# A nanobody against the helical face of a Nannocystis DUF4168 protein

A lone tryptophan marks the binding site on this DUF4168 domain-containing protein from Nannocystis. It sits in a helix whose hydrophobic side chains are interspersed with acidic ones. No experimental affinities support this account: structures and outcomes alike were computed.

Target sequence: MFLALVVACGGSGGKVDQAVAIAKELREKPDEAEKILGAHQMTAEQWETLMYEIADDPAMAEQFEAGLQKK

Starting nanobody (VHH): DVQLVESGGGLVQPGGSLRLSCAASGDIVSNSIMGWYRQAPGKQRELVATIRPDGTTNYADSVKGRFTISRDNAKNTVYLQMNSLRPEDTAVYYCNAFYLRGGVLPEQYWGQGTLVTVSS

Residues are numbered sequentially along each chain, without an antibody scheme. Each round applied swaps to the baseline, the best binder so far, and was judged against it.

## Round 1: Arg52Phe + Pro53Val + Phe98Trp + Leu105Phe

In the binder's CDR2, Arg52 and Pro53 rested on target Tyr52, with Arg52 also forming a salt bridge to target Asp56. In CDR3, Phe98 covered target Met51, Ala55 and Phe64, and Leu105 met target Leu26 and Arg27. The swaps were predicted to destabilize the complex. No reliable pose emerged, though losing the charge pair was a plausible cost.

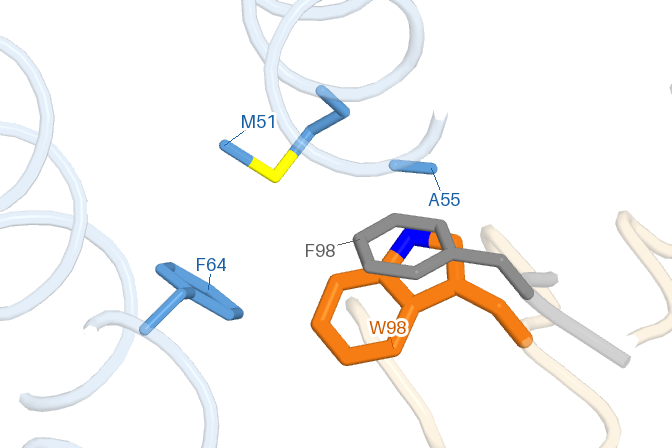
Phe98Trp beside target Met51, Ala55 and Phe64, with the old side chain gray, the new one orange and target residues blue. The close-ups each come from a single predicted structure, whose polar contacts are dashed; the text follows the consensus of the predictions, so the two can differ.

## Round 2: Phe98Leu + Gln108Trp

Binder Phe98 lay on target Met51, Ala55 and Phe64, while Gln108, also in CDR3, only grazed target Glu65. This variant was a better predicted binder and became the baseline. Leu98 gave up Phe64, but Trp108 spread across target Ala55, Ala61, Phe64 and Glu65. The broad indole probably buried surface that glutamine had left open, although neither swap was tested alone.

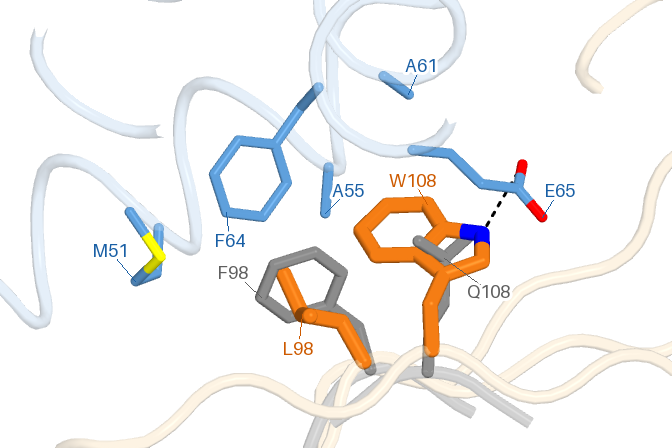
Phe98Leu and Gln108Trp with target Met51, Ala55, Ala61, Phe64 and Glu65.

## Round 3: Ile33Leu + Arg52Gln + Leu98Ile + Leu100Thr

Binder Ile33, in CDR1, touched target Tyr52 and Ala55, and Arg52 engaged target Tyr52 and Asp56. Leu98 and Leu100 shared target Met51, also reaching Ala55 and Glu48 respectively. The set was predicted to be severely damaging, and its placement was uncertain. Lost charge and reshaped hydrophobic side chains could both have contributed.

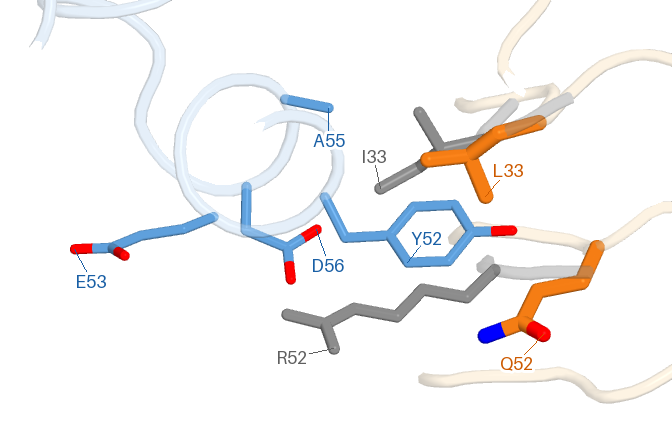
Ile33Leu and Arg52Gln near target Tyr52, Glu53, Ala55 and Asp56.

## Round 4: Leu100Met + Leu105Tyr

In CDR3, Leu100 leaned on target Glu48 and Met51, and Leu105 on target Leu26 and Arg27. A poorer predicted binder resulted. Met100 retained only Met51 and Tyr105 found no new partner, suggesting that in this pose the longer side chains added nothing useful.

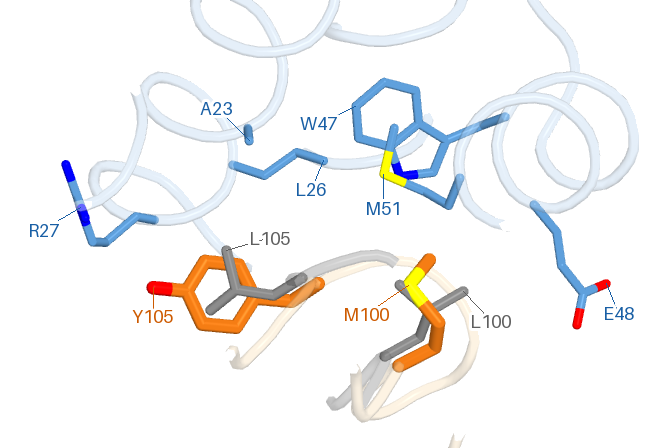
Leu105Tyr and Leu100Met among target Ala23, Leu26, Arg27, Trp47, Glu48 and Met51.

## Round 5: Tyr59Phe + Gly103His

Neither binder Tyr59 in CDR2 nor Gly103 in CDR3 had a lasting contact with the target. The pair was predicted to be advantageous and was carried forward. Phe59 still had no partner, while His103 brushed target Trp47 and Glu48. An imidazole can donate a hydrogen bond to a carboxylate, but such faint contacts did not explain the gain.

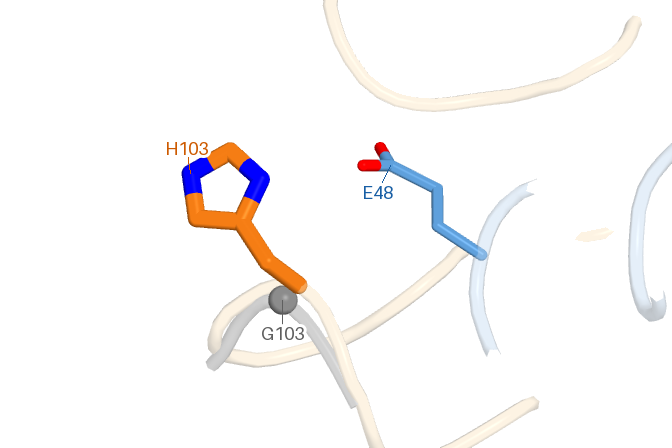
Gly103His beside target Glu48.

## Round 6: Leu98Phe + Tyr99Arg + Leu100Met + Leu105Tyr

Within CDR3, Leu98 touched target Met51 and Ala55, Tyr99 had no stable partner, Leu100 met target Glu48 and Met51, and Leu105 lay on target Leu26 and Arg27. Together the swaps were predicted to stabilize the complex, and all entered the baseline.

The binder shifted. Phe98 added target Tyr52, which Arg99 skimmed. Met100 stretched across target Trp47, Glu48, Met51 and Tyr52, with a backbone hydrogen bond to Tyr52, and Tyr105 rested on target Pro30 and bonded to its backbone. Framework Gln44 bonded to the backbone of target Glu62, and framework Arg45 paired with target Glu65, while binder Ile33, Arg52 and Pro53 lost some packing. Since Met100 and Tyr105 had fared badly in round 4, their value probably depended on the surrounding residues and the new pose.

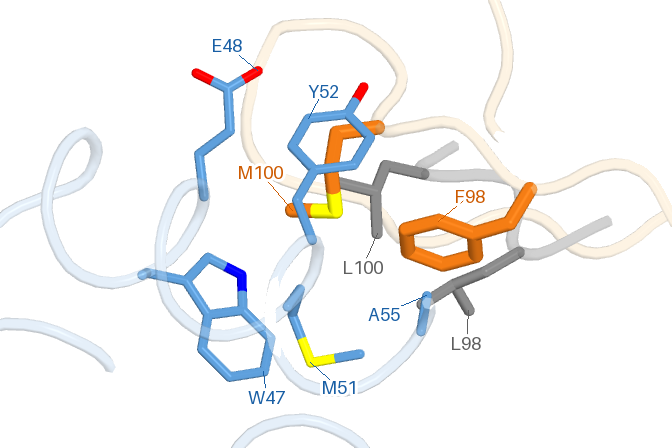
Leu100Met and Leu98Phe against target Trp47, Glu48, Met51, Tyr52 and Ala55.

## Round 7: Ile33Val + Tyr105Ser

Binder Ile33 now touched target Tyr52, and Tyr105 held target Pro30. These swaps were predicted to be damaging. Val33 kept its contact, but Ser105 had none, and binder Arg52 lost its hydrogen bond to the backbone of target Tyr52. Serine was probably too short to replace the ring and its distant hydroxyl.

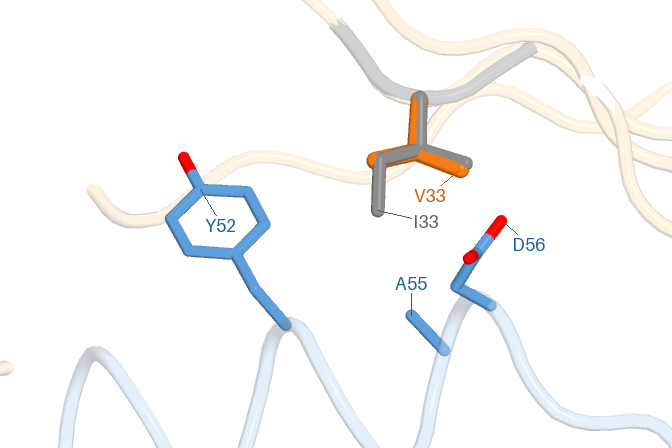
Ile33Val near target Tyr52, Ala55 and Asp56.

## Round 8: Ile33Phe + Asn58His

Binder Ile33 sat against target Tyr52, and Asn58 in CDR2 bonded to the backbone of target Asp56. The variant was a much poorer predicted binder. Phe33 moved to target Ala55 and Asp56, His58 settled on target Pro58, and binder Thr50 lost Asp56. New packing elsewhere apparently could not repay the lost hydrogen bonds around this aspartate.

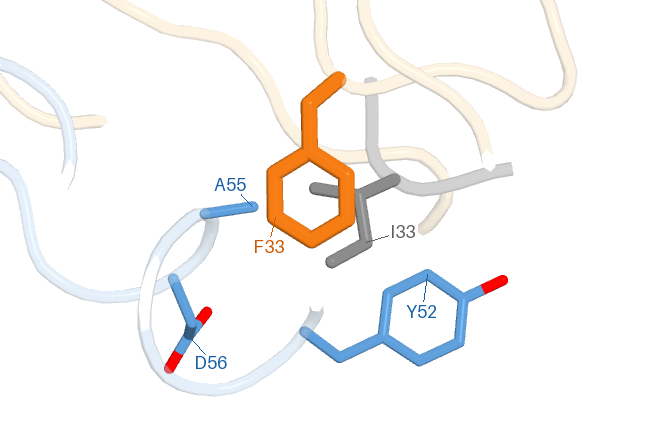
Ile33Phe with target Tyr52, Ala55 and Asp56.

## Round 9: Ile33Leu + Met100Leu + His103Gly + Trp108Phe

Binder Ile33 touched target Tyr52, and Met100 spanned target Trp47, Glu48, Met51 and Tyr52. His103 by now hydrogen-bonded to target Glu48, and Trp108 covered target Met51 and Phe64. The combination was predicted to destabilize the complex greatly. In a shifted pose, Leu33 met target Ala55 and Asp56, Leu100 kept only Glu48 and Met51, Gly103 lost contact, and Phe108 lay on target Ala55, Phe64 and Glu65. A weaker hold on the central helix was a likely cause.

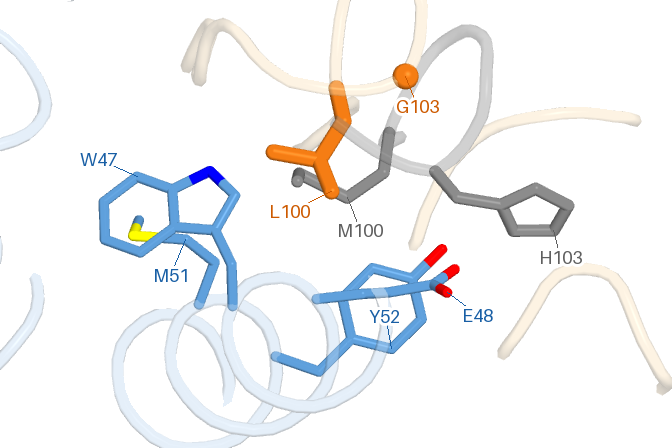
Met100Leu and His103Gly beside target Trp47, Glu48, Met51 and Tyr52.

## Round 10: Phe59Tyr + His103Gly + Tyr105Ile + Trp108Gln

Binder Phe59 grazed target Pro58, while His103 held target Glu48, Tyr105 target Pro30, and Trp108 target Met51 and Phe64. Heavy damage was predicted. The pose moved, leaving Tyr59 and Gly103 without partners. Ile105 touched target Leu26 and Pro30, and Gln108 bonded to the backbone of target Ala61. That bond seemed a poor exchange for the indole's packing and the bonds from His103 and Tyr105.

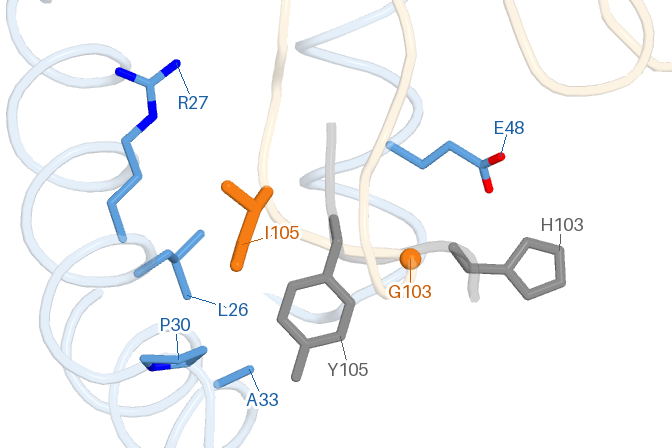
Tyr105Ile and His103Gly among target Leu26, Arg27, Pro30, Ala33 and Glu48.

## Round 11: Arg52Tyr + Asn58Tyr

Binder Arg52 formed a salt bridge with target Asp56 and bonded to the backbone of target Tyr52, while Asn58 bonded to the Asp56 backbone. The double swap gave a far poorer predicted binder. The binder's new Tyr52 hydrogen-bonded to Asp56, but its Tyr58 found no partner and its Thr50 let go. A neutral hydroxyl probably could not replace the charged network.

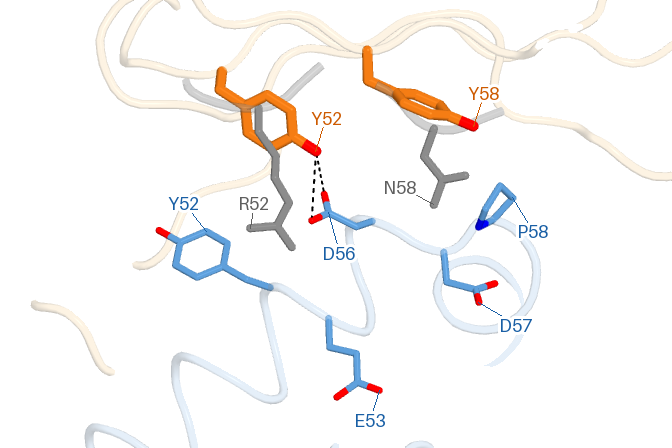
Arg52Tyr and Asn58Tyr near target Tyr52, Glu53, Asp56, Asp57 and Pro58.

## Round 12: Arg52Ile + Phe98Tyr

Binder Arg52 linked target Asp56 and Tyr52, and Phe98 covered target Met51, Tyr52 and Ala55. The swaps were predicted to be strongly destabilizing, and no trustworthy structure was obtained. Isoleucine cannot pair with a carboxylate, and the added hydroxyl may have suited the hydrophobic patch poorly.

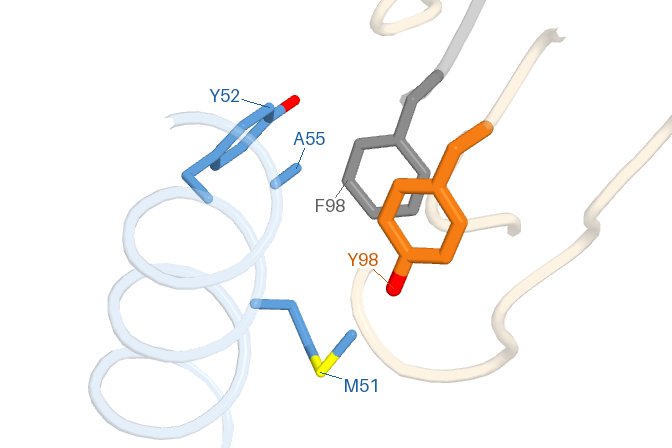
Phe98Tyr beside target Met51, Tyr52 and Ala55.

## Round 13: Phe98Ile + Val104Leu

In CDR3, Phe98 lay over target Met51, Tyr52 and Ala55, while Val104 touched target Leu26 and made a backbone hydrogen bond to target Trp47. This was a much poorer predicted binder, with no dependable pose. Branching near the backbone at position 98, or extra bulk at 104, might have disturbed the loop's fit.

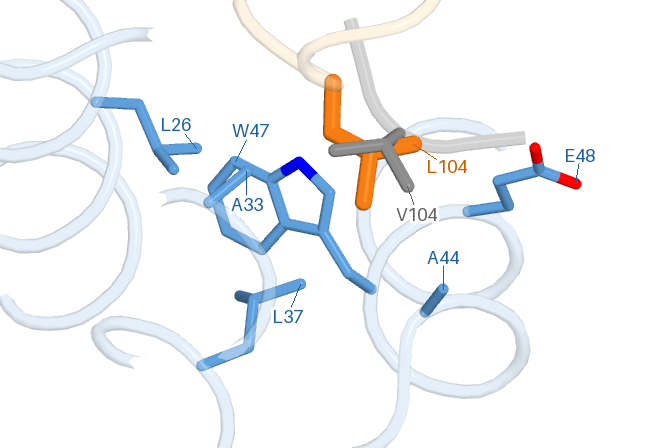
Val104Leu among target Leu26, Ala33, Leu37, Ala44, Trp47 and Glu48.

## Round 14: His103Gly + Tyr105Ile

Binder His103 bonded to target Glu48, and Tyr105 to the backbone of target Pro30. Replacing both was predicted to be very damaging. Gly103 only skimmed target Ala44 and Glu48, and Ile105 packed against target Leu26 and Pro30. With other contacts preserved, the loss pointed to these polar rings and their hydrogen bonds, without separating the two.

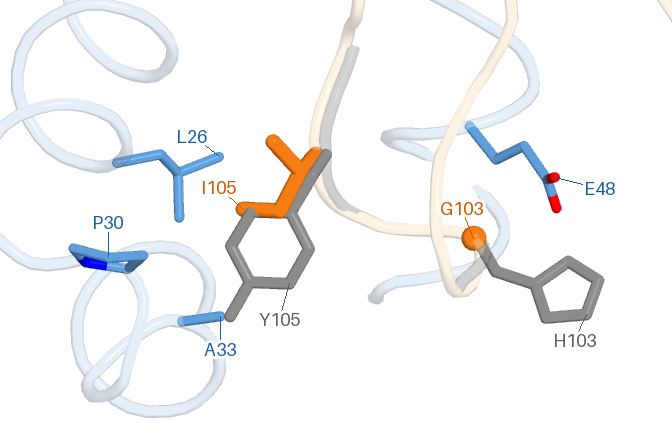
Tyr105Ile and His103Gly with target Leu26, Pro30, Ala33 and Glu48.

## Round 15: Thr50Tyr + Val104Pro

Thr50 in CDR2 hydrogen-bonded to target Asp56, and Val104 in CDR3 engaged target Leu26 and Trp47. The pair was predicted to destabilize the complex sharply, and the binder could not be placed with confidence. Tyrosine may have crowded Asp56, while proline restricts the backbone and lacks an amide hydrogen.

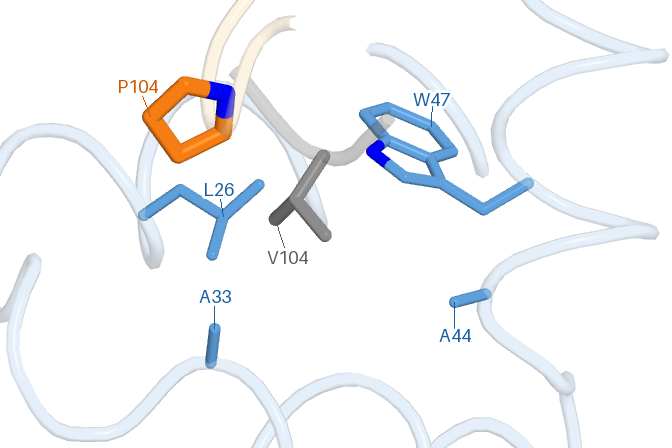
Val104Pro, overlaid on the baseline pose, with target Leu26, Ala33, Ala44 and Trp47.

## Round 16: Asn58Gln + Tyr105Gly

Binder Asn58 and Tyr105 bonded to the target backbone at Asp56 and Pro30 respectively. A far poorer predicted binder followed, its pose unresolved. Glutamine's extra methylene may have misplaced the amide, and glycine offered no side chain to Pro30.

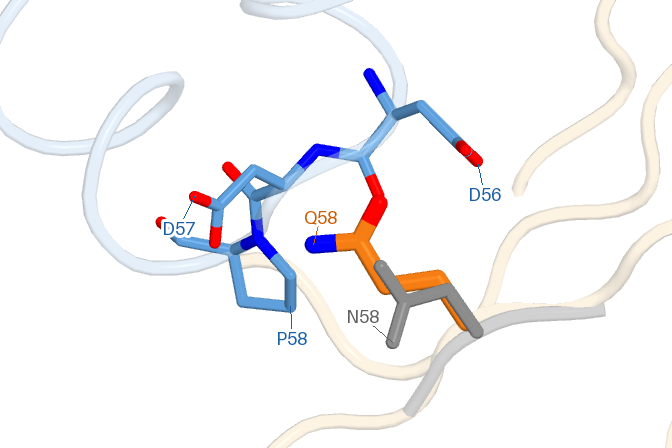
Asn58Gln, superimposed on the baseline pose, near target Asp56, Asp57 and Pro58.

## Round 17: Thr50Asn + Phe98Tyr

Binder Thr50 both packed against and bonded to target Asp56, while Phe98 covered target Met51, Tyr52 and Ala55. The swaps were predicted to be highly damaging. Asn50 kept the hydrogen bond and Tyr98 the same partners, yet the pose shifted. Binder Gln44 and Arg52 lost their bonds to the target backbone, and Arg45 traded target Glu65 for Glu62. Small chemical changes had apparently upset the wider fit.

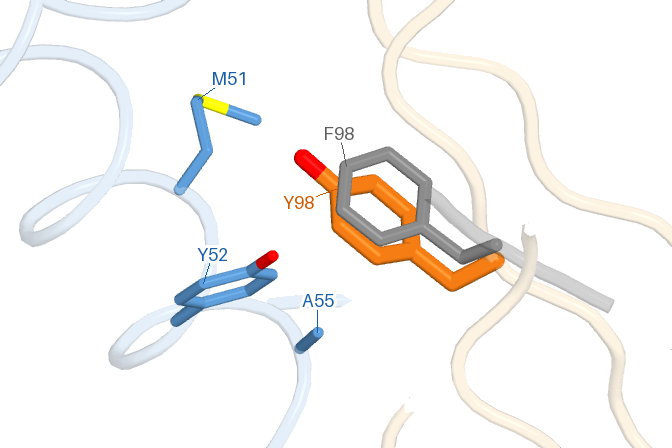
Phe98Tyr against target Met51, Tyr52 and Ala55.

## Round 18: Arg52Leu + Phe59Asn

Binder Arg52 engaged target Asp56 and Tyr52, and Phe59 lightly touched target Pro58. The variant was a poorer predicted binder. Leu52 packed on Asp56 without polar bonds, Asn59 still grazed Pro58, and binder Met100 lost its backbone bond to target Tyr52. The missing salt bridge was a likely contributor.

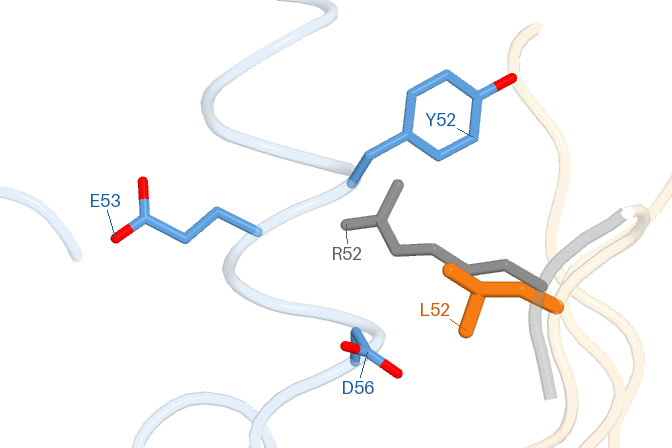
Arg52Leu near target Tyr52, Glu53 and Asp56.

## What this target wants from a binder

The round 6 design was the best overall, a far better predicted binder than the start, with a confidently modelled interface. It carried Tyr59Phe + Tyr99Arg + Leu100Met + Gly103His + Leu105Tyr + Gln108Trp, with Phe98 restored.

Final sequence: DVQLVESGGGLVQPGGSLRLSCAASGDIVSNSIMGWYRQAPGKQRELVATIRPDGTTNFADSVKGRFTISRDNAKNTVYLQMNSLRPEDTAVYYCNAFRMRGHVYPEWYWGQGTLVTVSS

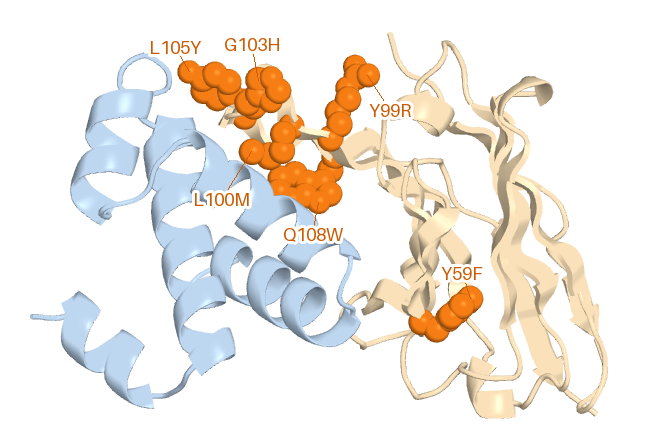
The final complex, with the target pale blue, the binder pale orange and side chains differing from the start as orange spheres.

The predictions favored a hydrophobic center with precise polar contacts around it. In the final pose, binder Phe98, Met100 and Trp108 supplied two aromatic rings and a flexible chain to cover target Trp47, Met51, Tyr52, Ala55 and Phe64. Nearby, the models preferred a compact Val104 against target Leu26, a hydrogen-bonding His103 at target Glu48, and Tyr105 reaching target Pro30. Target Asp56 was best served by a positive Arg52 with short, polar Thr50 and Asn58, while framework Gln44 and Arg45 met target Glu62 and Glu65.

The predictions disfavored removing the charge at binder position 52, enlarging 50 or 58, replacing Ile33 or Val104, putting tyrosine or isoleucine at 98, and shrinking 103, 105 or 108. Every swap was tested in company, so these preferences describe combinations and may depend on the pose.